Engineer: Start with the ground to be covered. The target is a carboxymuconolactone decarboxylase-like domain-containing protein, and the binder, a nanobody, lies across a mostly helical face of it with a loop at either side.
Target sequence: MTPDVPDRAALAQLAPRLARLAEETLFGDIWQRPTLSARERSLITLAILASLGWVQQLPWHIAFARQNGLSRDELEELFTHLAFYAGLPAAVTAVGYLPPREEVTPCR
Starting binder sequence: EVQLVESGGGQVETGGSLRLSCQASGSVSSIISIAWFRQRPGKEREFVATIFIKNGSTTYGSSVKGRFTISRDNAKSTVYLQMNSLKPEDTAVYYCYAIALFSHSWGQGTQVTVSS

Backbone model:
Amino acid sequence: MTPDVPDRAALAQLAPRLARLAEETLFGDIWQRPTLSARERSLITLAILASLGWVQQLPWHIAFARQNGLSRDELEELFTHLAFYAGLPAAVTAVGYLPPREEVTPCR
Amino acid sequence: EVQLVESGGGQVETGGSLRLSCQASGSVSSIISIAWFRQRPGKEREFVATIFIKNGSTTYGSSVKGRFTISRDNAKSTVYLQMNSLKPEDTAVYYCYAIALFSHSWGQGTQVTVSS
Repeated sequence: MTPDVPDRAALAQLAPRLARLAEETLFGDIWQRPTLSARERSLITLAILASLGWVQQLPWHIAFARQNGLSRDELEELFTHLAFYAGLPAAVTAVGYLPPREEVTPCR
Repeated sequence: EVQLVESGGGQVETGGSLRLSCQASGSVSSIISIAWFRQRPGKEREFVATIFIKNGSTTYGSSVKGRFTISRDNAKSTVYLQMNSLKPEDTAVYYCYAIALFSHSWGQGTQVTVSS
């Protein structure tokens, strides 16, 4: 059994300086700089996480990417593209964290 | 964690306006950004707008840009969506969605109906 990714309160207790750096510097400063949009930063972050196999971080960052304007189709395309640079196993693993495709368009 | 309560939905005629509210409670200091999504009948949830709580920067979906404005009142822990020039295709359930450090939360949704 591997530990779950700590939530904010748990991280602050386990590693208060790391928690402060994540809150204030990473998300409070870097992610808010206008030179790259939050959408672009989500694409970069997801590509890195998937390529390095840090899959426990994917669910949160997929949700954040959706809030930053990335559609499910765009995320599927990102991981499909990734297969050709980081390998099919990394891409297939990452796709497994996407919500199911919603096939609500009538074809009958 | 973070709880979200939407309000302000209702029925309005084409060309009209509505203002939605999303009040956050719980661990509100951990919130990075709040967004609105909508689910039109028979469609998946669609991104509408996002605001970053700390610096107020905003992003809009292309179908609403220029008509909708997202804003915040940090003292009230509330995010607003001002919807102007409403069209029948804006009819949807509107959901508030918060991303906080290491967590995320949906609201219950509020119905917006735009009649011809």
What does that face offer?

Analyst: A greasy middle with a polar rim. The target's F27, W60, A63 and F64 form the middle; its R8, E23, Q32, Q67 and E102 bring charge and polarity around it, and V5 to D7 lie in a loop. In the starting model, binder residues I32 (CDR1), F52 (CDR2) and I99 (CDR3) cover the middle, while L101 and F102 in CDR3 reach R8 and D7. Structures and effects alike are computed, not measured: each effect comes from comparing how a structure prediction model rates the interfaces.

Engineer: The first step changes two CDR3 residues, Y97W and F102Y. If you can check, does the pair give the target a stronger partner than the starting design?

Analyst: Yes, a far stronger one, by prediction, so both edits carry forward. Y97 packs against the target's Q67; W97 keeps that and its backbone hydrogen bond there, and adds A63 and R66. F102 touches D7 and L11, whereas Y102 packs on V5, D7, Q57 and W60 and hydrogen-bonds to Q57. The larger ring at 97 and the added hydroxyl at 102 plausibly help, but the pair doesn't separate their shares.

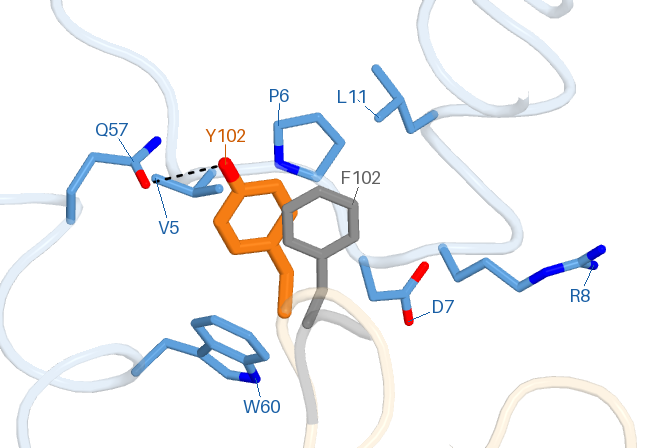
F102Y in close-up, with the old side chain gray, the new one orange and target residues including V5, D7, Q57 and W60 blue. Throughout, dashed lines are the polar contacts of just the one model drawn; the description keeps to bonds found in a majority of the models.

Engineer: Next, F52T in CDR2. Pick the right word for its binding: stronger or weaker?

Analyst: Weaker, the model predicts, so F52 stays. It packs on the target's Q32, A38 and F64, while T52 has only a marginal contact with Q32. Nearby N55 also loses its packing on Q32, and a new K54 hydrogen bond to the backbone of G28 doesn't make up for it. The likely reason is the loss of a large aromatic surface beside F64.

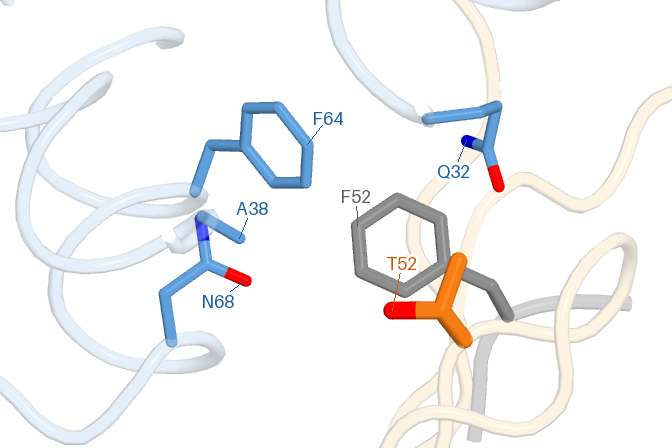
F52T in close-up, with target residues Q32, A38, F64 and N68.

Engineer: Now Y102I, at the CDR3 position already edited once. Rank it against the current lead.

Analyst: The current lead is predicted to bind far more strongly, and Y102 stays. That tyrosine packs on V5, D7, Q57 and W60 and hydrogen-bonds to Q57. With I102 the model can't settle on a placement, so there are no new contacts to read. Isoleucine has neither ring nor hydroxyl, and losing them is the probable cause.

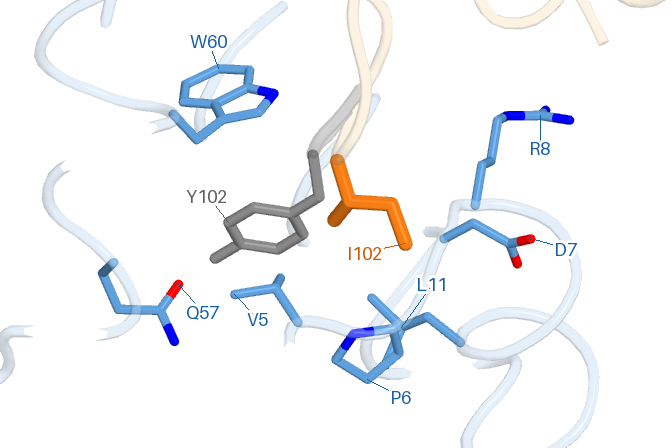
Y102I in close-up, with target residues including V5, D7, Q57 and W60.

Engineer: The next step pairs S30I in CDR1 with I99G in CDR3. Is this variant a weaker or stronger partner?

Analyst: Much weaker, it appears from the prediction, so neither edit is kept. I30 still packs on the target's R8, as S30 does. I99 covers W60, A63, F64 and Q67, but G99 only grazes Q67. Y102 picks up L11 in exchange. Removing the side chain over the greasy middle probably hurts, though the paired edit leaves that unproven.

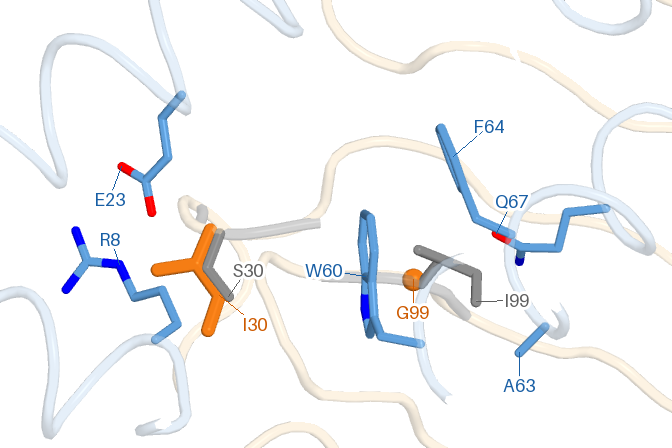
S30I and I99G in close-up, with target residues including R8, W60, A63, F64 and Q67.

Engineer: Two CDR1 edits together: I32K and I34R. Do they impair binding?

Analyst: Yes, binding is predicted to be badly impaired, and the current lead stands. I32 packs on F27, W60 and F64 of the target; I34 makes only slight contact with Q67. The variant gets no dependable pose, so the new side chains' contacts are unknown. Placing positive charge against a greasy patch is the likely problem, with the two shares unresolved.

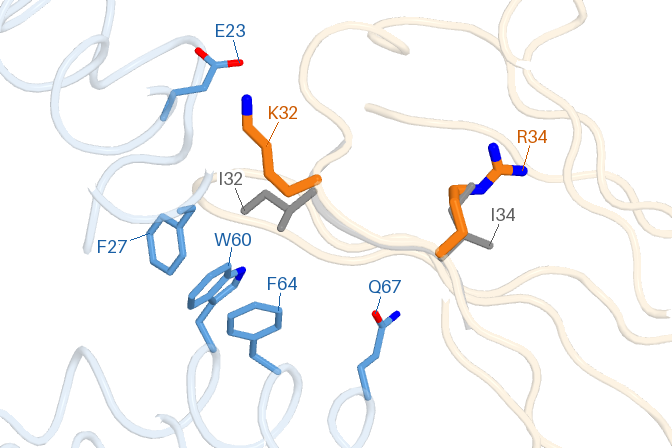
I32K and I34R laid onto the earlier design's pose, with target residues E23, F27, W60, F64 and Q67.

Engineer: S33D is also in CDR1. Is it worse at binding than the current lead?

Analyst: Yes, far worse in the computed ranking, so S33 remains. Its side chain hydrogen-bonds to the target's Q67. With D33 the model offers no trustworthy placement. Aspartate is larger and negatively charged, and either property may upset a spot that suits a small, neutral serine.

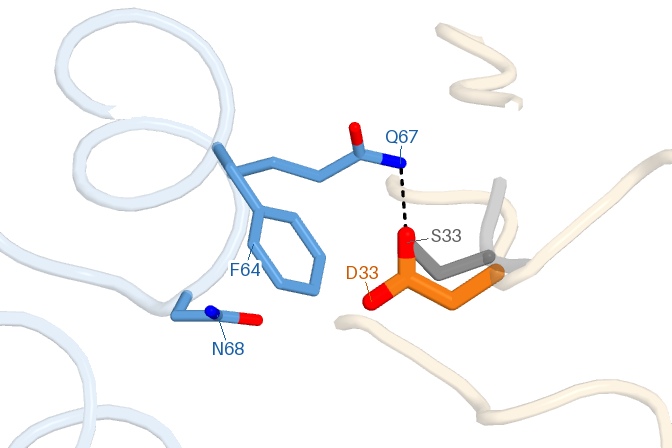
S33D in close-up, with target residues F64, Q67 and N68.

Engineer: Over to CDR2 for N55V. Would it give the target a stronger partner than the current lead?

Analyst: No, an equivalent one, as modelled, so N55 is retained. N55 both packs on and hydrogen-bonds to the target's Q32; V55 only packs there. The retained packing may be enough, with the hydrogen bond adding little.

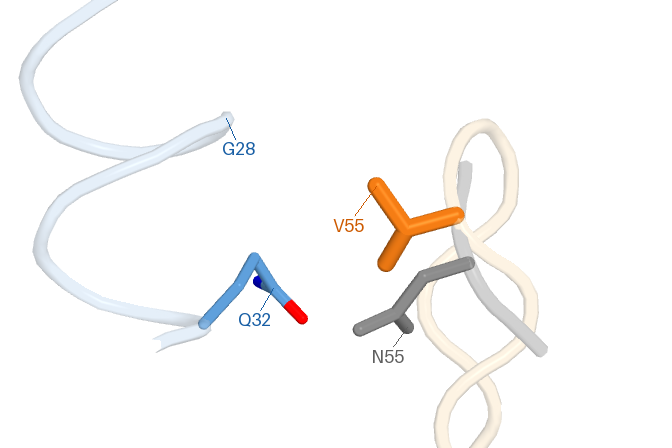
N55V in close-up, with target residues G28 and Q32.

Engineer: A CDR3 pair now, A100V and L101D. Stronger or weaker?

Analyst: Weaker by a wide margin, according to the prediction, and the current lead is unchanged. A100 makes a backbone hydrogen bond to the target's W60. L101 packs on R8, A22 and F27, and shares a backbone-to-backbone hydrogen bond with R8. No reliable pose emerges for the variant. An acid in place of a greasy side chain near F27 is the likelier culprit, but A100V can't be cleared.

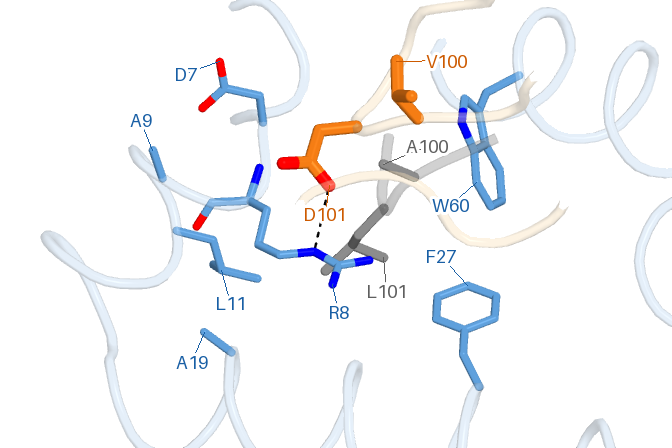
A100V and L101D in close-up, with target residues including R8, F27 and W60.

Engineer: Back to position 99, this time with I99L. Which binds the target more strongly?

Analyst: Neither; they look equivalent in the prediction, and I99 stays. Both side chains pack on W60, A63, F64 and Q67. They are also alike in size and greasiness, which probably explains the tie.

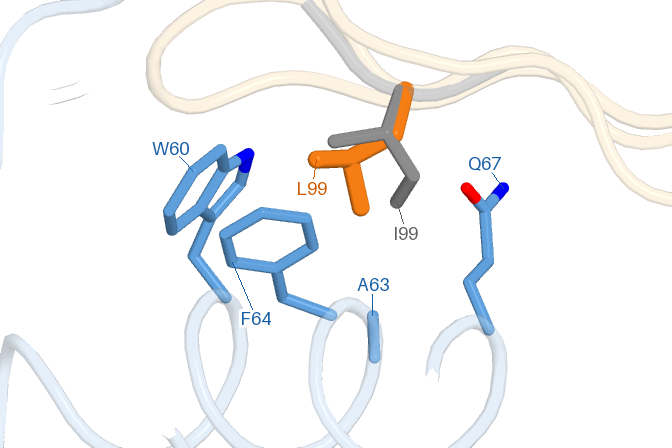
I99L in close-up, with target residues W60, A63, F64 and Q67.

Engineer: And I99M at the same place: a weaker or stronger partner?

Analyst: Stronger, it appears from the model, so M99 joins the current lead. It packs on the same four target residues, W60, A63, F64 and Q67. The listed contacts therefore don't explain the gain.

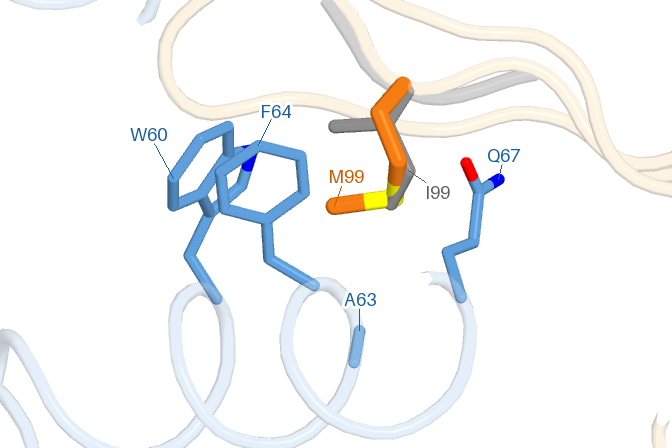
I99M in close-up, with target residues W60, A63, F64 and Q67.

Engineer: Positions 100 and 101 return as A100L and L101P. Does this pair impair binding?

Analyst: No, it is predicted to improve binding, and both edits carry forward. L100 keeps the backbone hydrogen bond to W60 and adds packing on R8. P101 gives up A22 but keeps R8, E23 and F27, along with the backbone pairing to R8. Elsewhere, E1 gains a salt bridge to R8 and S27 a hydrogen bond to it, while Y102 lets go of Q57. Closer engagement of R8 may be what helps; which edit brings it about is unresolved.

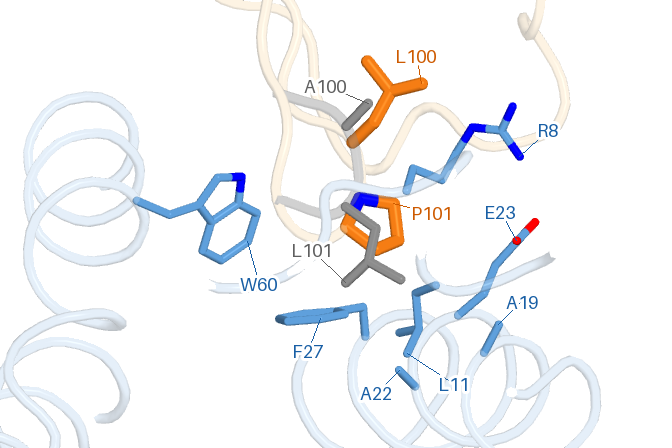
A100L and L101P in close-up, with target residues including R8, E23, F27 and W60.

Engineer: Next come S33Q in CDR1 and L100F in CDR3. Is the variant worse than the current lead?

Analyst: Yes, far worse by prediction, so S33 and L100 stay. S33 hydrogen-bonds to the target's Q67; L100 packs on R8 and holds W60 through its backbone. The variant has no pose worth reading. Both replacements are bulkier, so crowding is a fair guess, without showing which one matters.

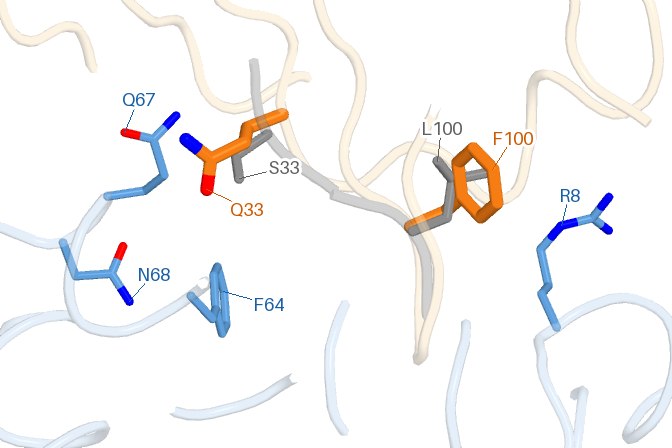
S33Q and L100F in close-up, with target residues R8, F64, Q67 and N68.

Engineer: Y102Q revisits the end of CDR3. Is it a stronger partner for the target than the current lead?

Analyst: No, a weaker one, the model suggests, and Y102 is kept. In the current lead Y102 packs on V5, D7, L11 and F27; Q102 retains only D7. E1 also loses its packing on R8. Glutamine is polar but has no ring, so the missing aromatic surface probably counts.

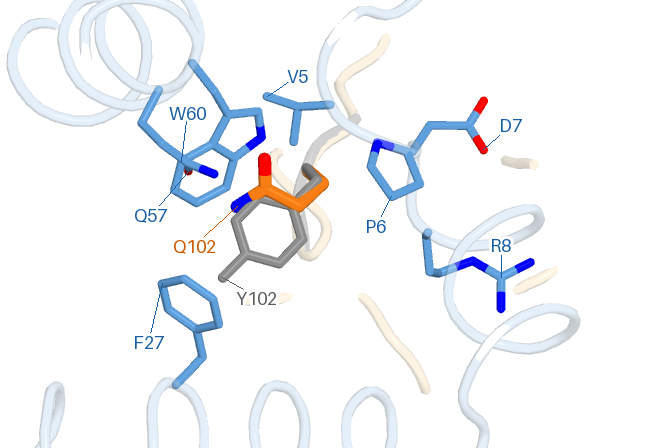
Y102Q in close-up, with target residues including V5, D7, R8 and F27.

Engineer: Two CDR1 edits follow, S27P and A35I. Which word fits, stronger or weaker?

Analyst: Weaker, and by a large predicted margin, so both are dropped. S27 hydrogen-bonds to the target's R8, whereas P27 merely packs on it. I35 still packs on Q67, as A35 does. Around them, E1 stops packing on R8, F37 leaves R66 and F47 leaves G69, while S30 gains E23. Proline has no hydroxyl to replace serine's, which may contribute, but the edits aren't separated.

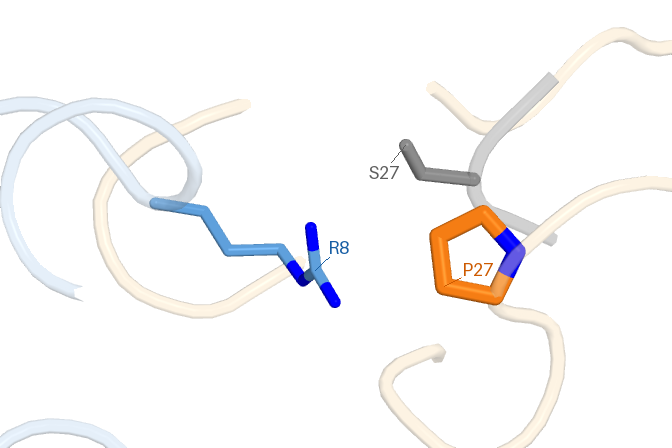
S27P in close-up, with target residue R8.

Engineer: This step reverses two earlier edits, as W97Y and M99I. Rank it against the current lead.

Analyst: The current lead binds more strongly, by prediction, and keeps W97 and M99. Y97 holds Q67 but loses the target's A63 and R66. I99 covers the same residues as M99. P101 also loses its contacts with R8, despite a new S103 hydrogen bond to that residue's backbone. The smaller ring at 97 may cost something, though M99I could share the blame.

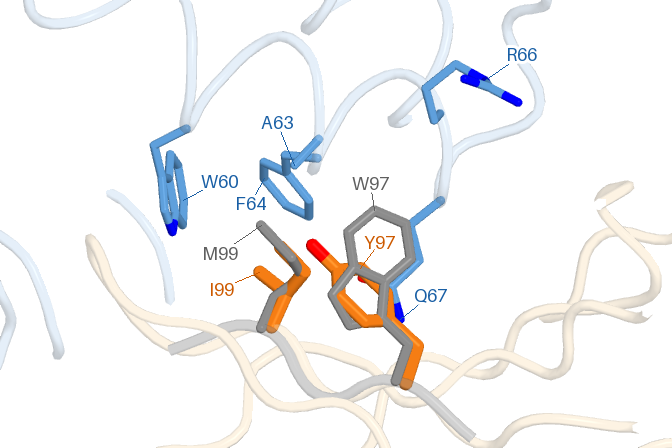
W97Y and M99I in close-up, with target residues W60, A63, F64, R66 and Q67.

Engineer: S30V in CDR1 and P101Q in CDR3 come together. Is that a weaker or stronger partner?

Analyst: Far weaker, it appears from the computed result, so neither is adopted. S30 hydrogen-bonds to the target's E23; V30 packs on R8 instead. Q101 keeps R8 and F27 but loses E23. Y102 regains Q57 and W60, yet E1 loses its salt bridge to R8 and S27 its hydrogen bond. Fewer polar links to R8 and E23 probably explain part of the drop, with no way to divide it between the edits.

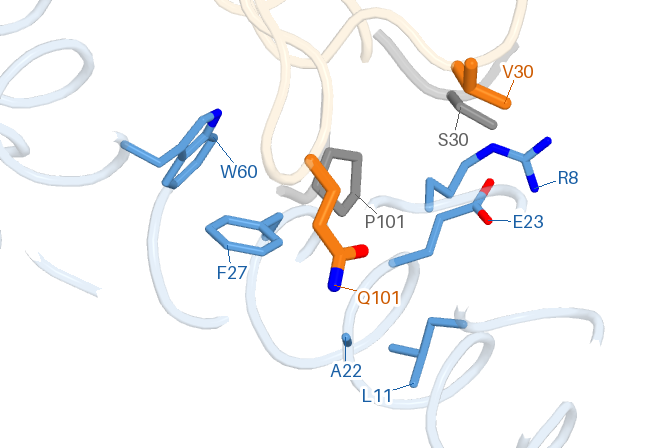
S30V and P101Q in close-up, with target residues including R8, E23, F27 and W60.

Engineer: K54N in CDR2: does it impair binding?

Analyst: No; binding is predicted to stay intact, with no gain, so K54 remains. K54 packs on the target's G28 and hydrogen-bonds to its backbone, while N54 makes only faint contact with G28 and Q32. That contact at the rim seems to contribute little.

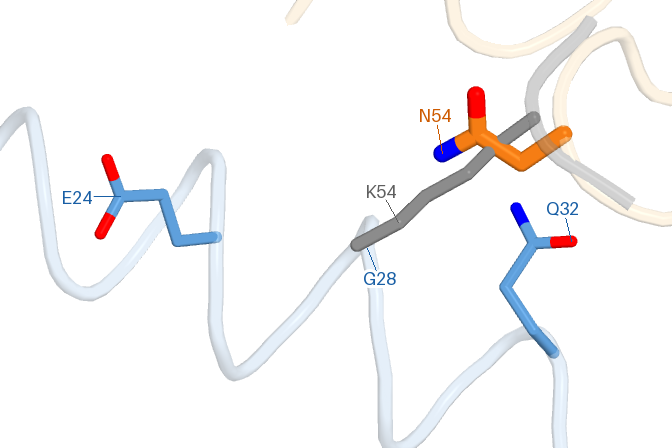
K54N in close-up, with target residues E24, G28 and Q32.

Engineer: Which design stands at the end, and how does it compare with the start?

Analyst: The one carrying Y97W, I99M, A100L, L101P and F102Y, predicted to be a far stronger partner than the starting design. Whether it really binds is unknown.
Final binder sequence: EVQLVESGGGQVETGGSLRLSCQASGSVSSIISIAWFRQRPGKEREFVATIFIKNGSTTYGSSVKGRFTISRDNAKSTVYLQMNSLKPEDTAVYYCWAMLPYSHSWGQGTQVTVSS

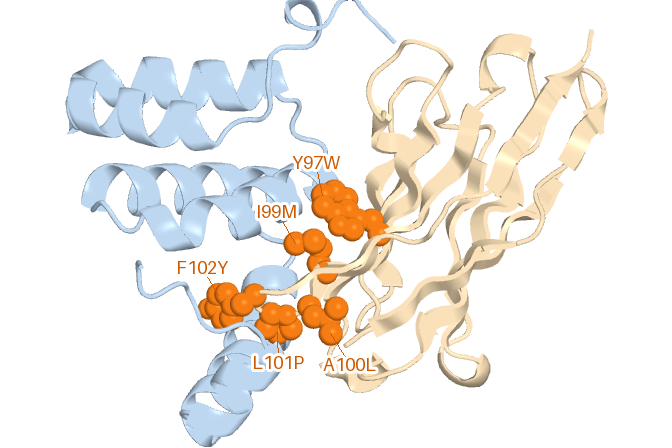
The whole final complex, with the target pale blue, the binder pale orange and the side chains that differ from the start shown as orange spheres.

Engineer: So what does this target want from a binder?

Analyst: The predictions favor greasy side chains over F27, W60, A63 and F64. At 99, methionine ranks above isoleucine and leucine, which tie; glycine fails, though alongside S30I. At 52, phenylalanine beats threonine. At 102, tyrosine beats isoleucine and glutamine, so keep the ring. Tryptophan at 97 looks favorable, but it is only ever tested in pairs.

Around that core, they favor a small, neutral serine at 33, and leucine and proline together at 100 and 101. Serines at 27 and 30 offer polar contacts to R8 and E23, though their replacements are tested only in pairs. Positions 54 and 55 tolerate change.

What to avoid is charge facing the greasy middle, as I32K with I34R suggests, and acid at 33. L101D also fares badly, with A100V beside it. Contact lists alone are an imperfect guide: I99M improves the prediction without changing them, and N55V loses a hydrogen bond at no predicted cost.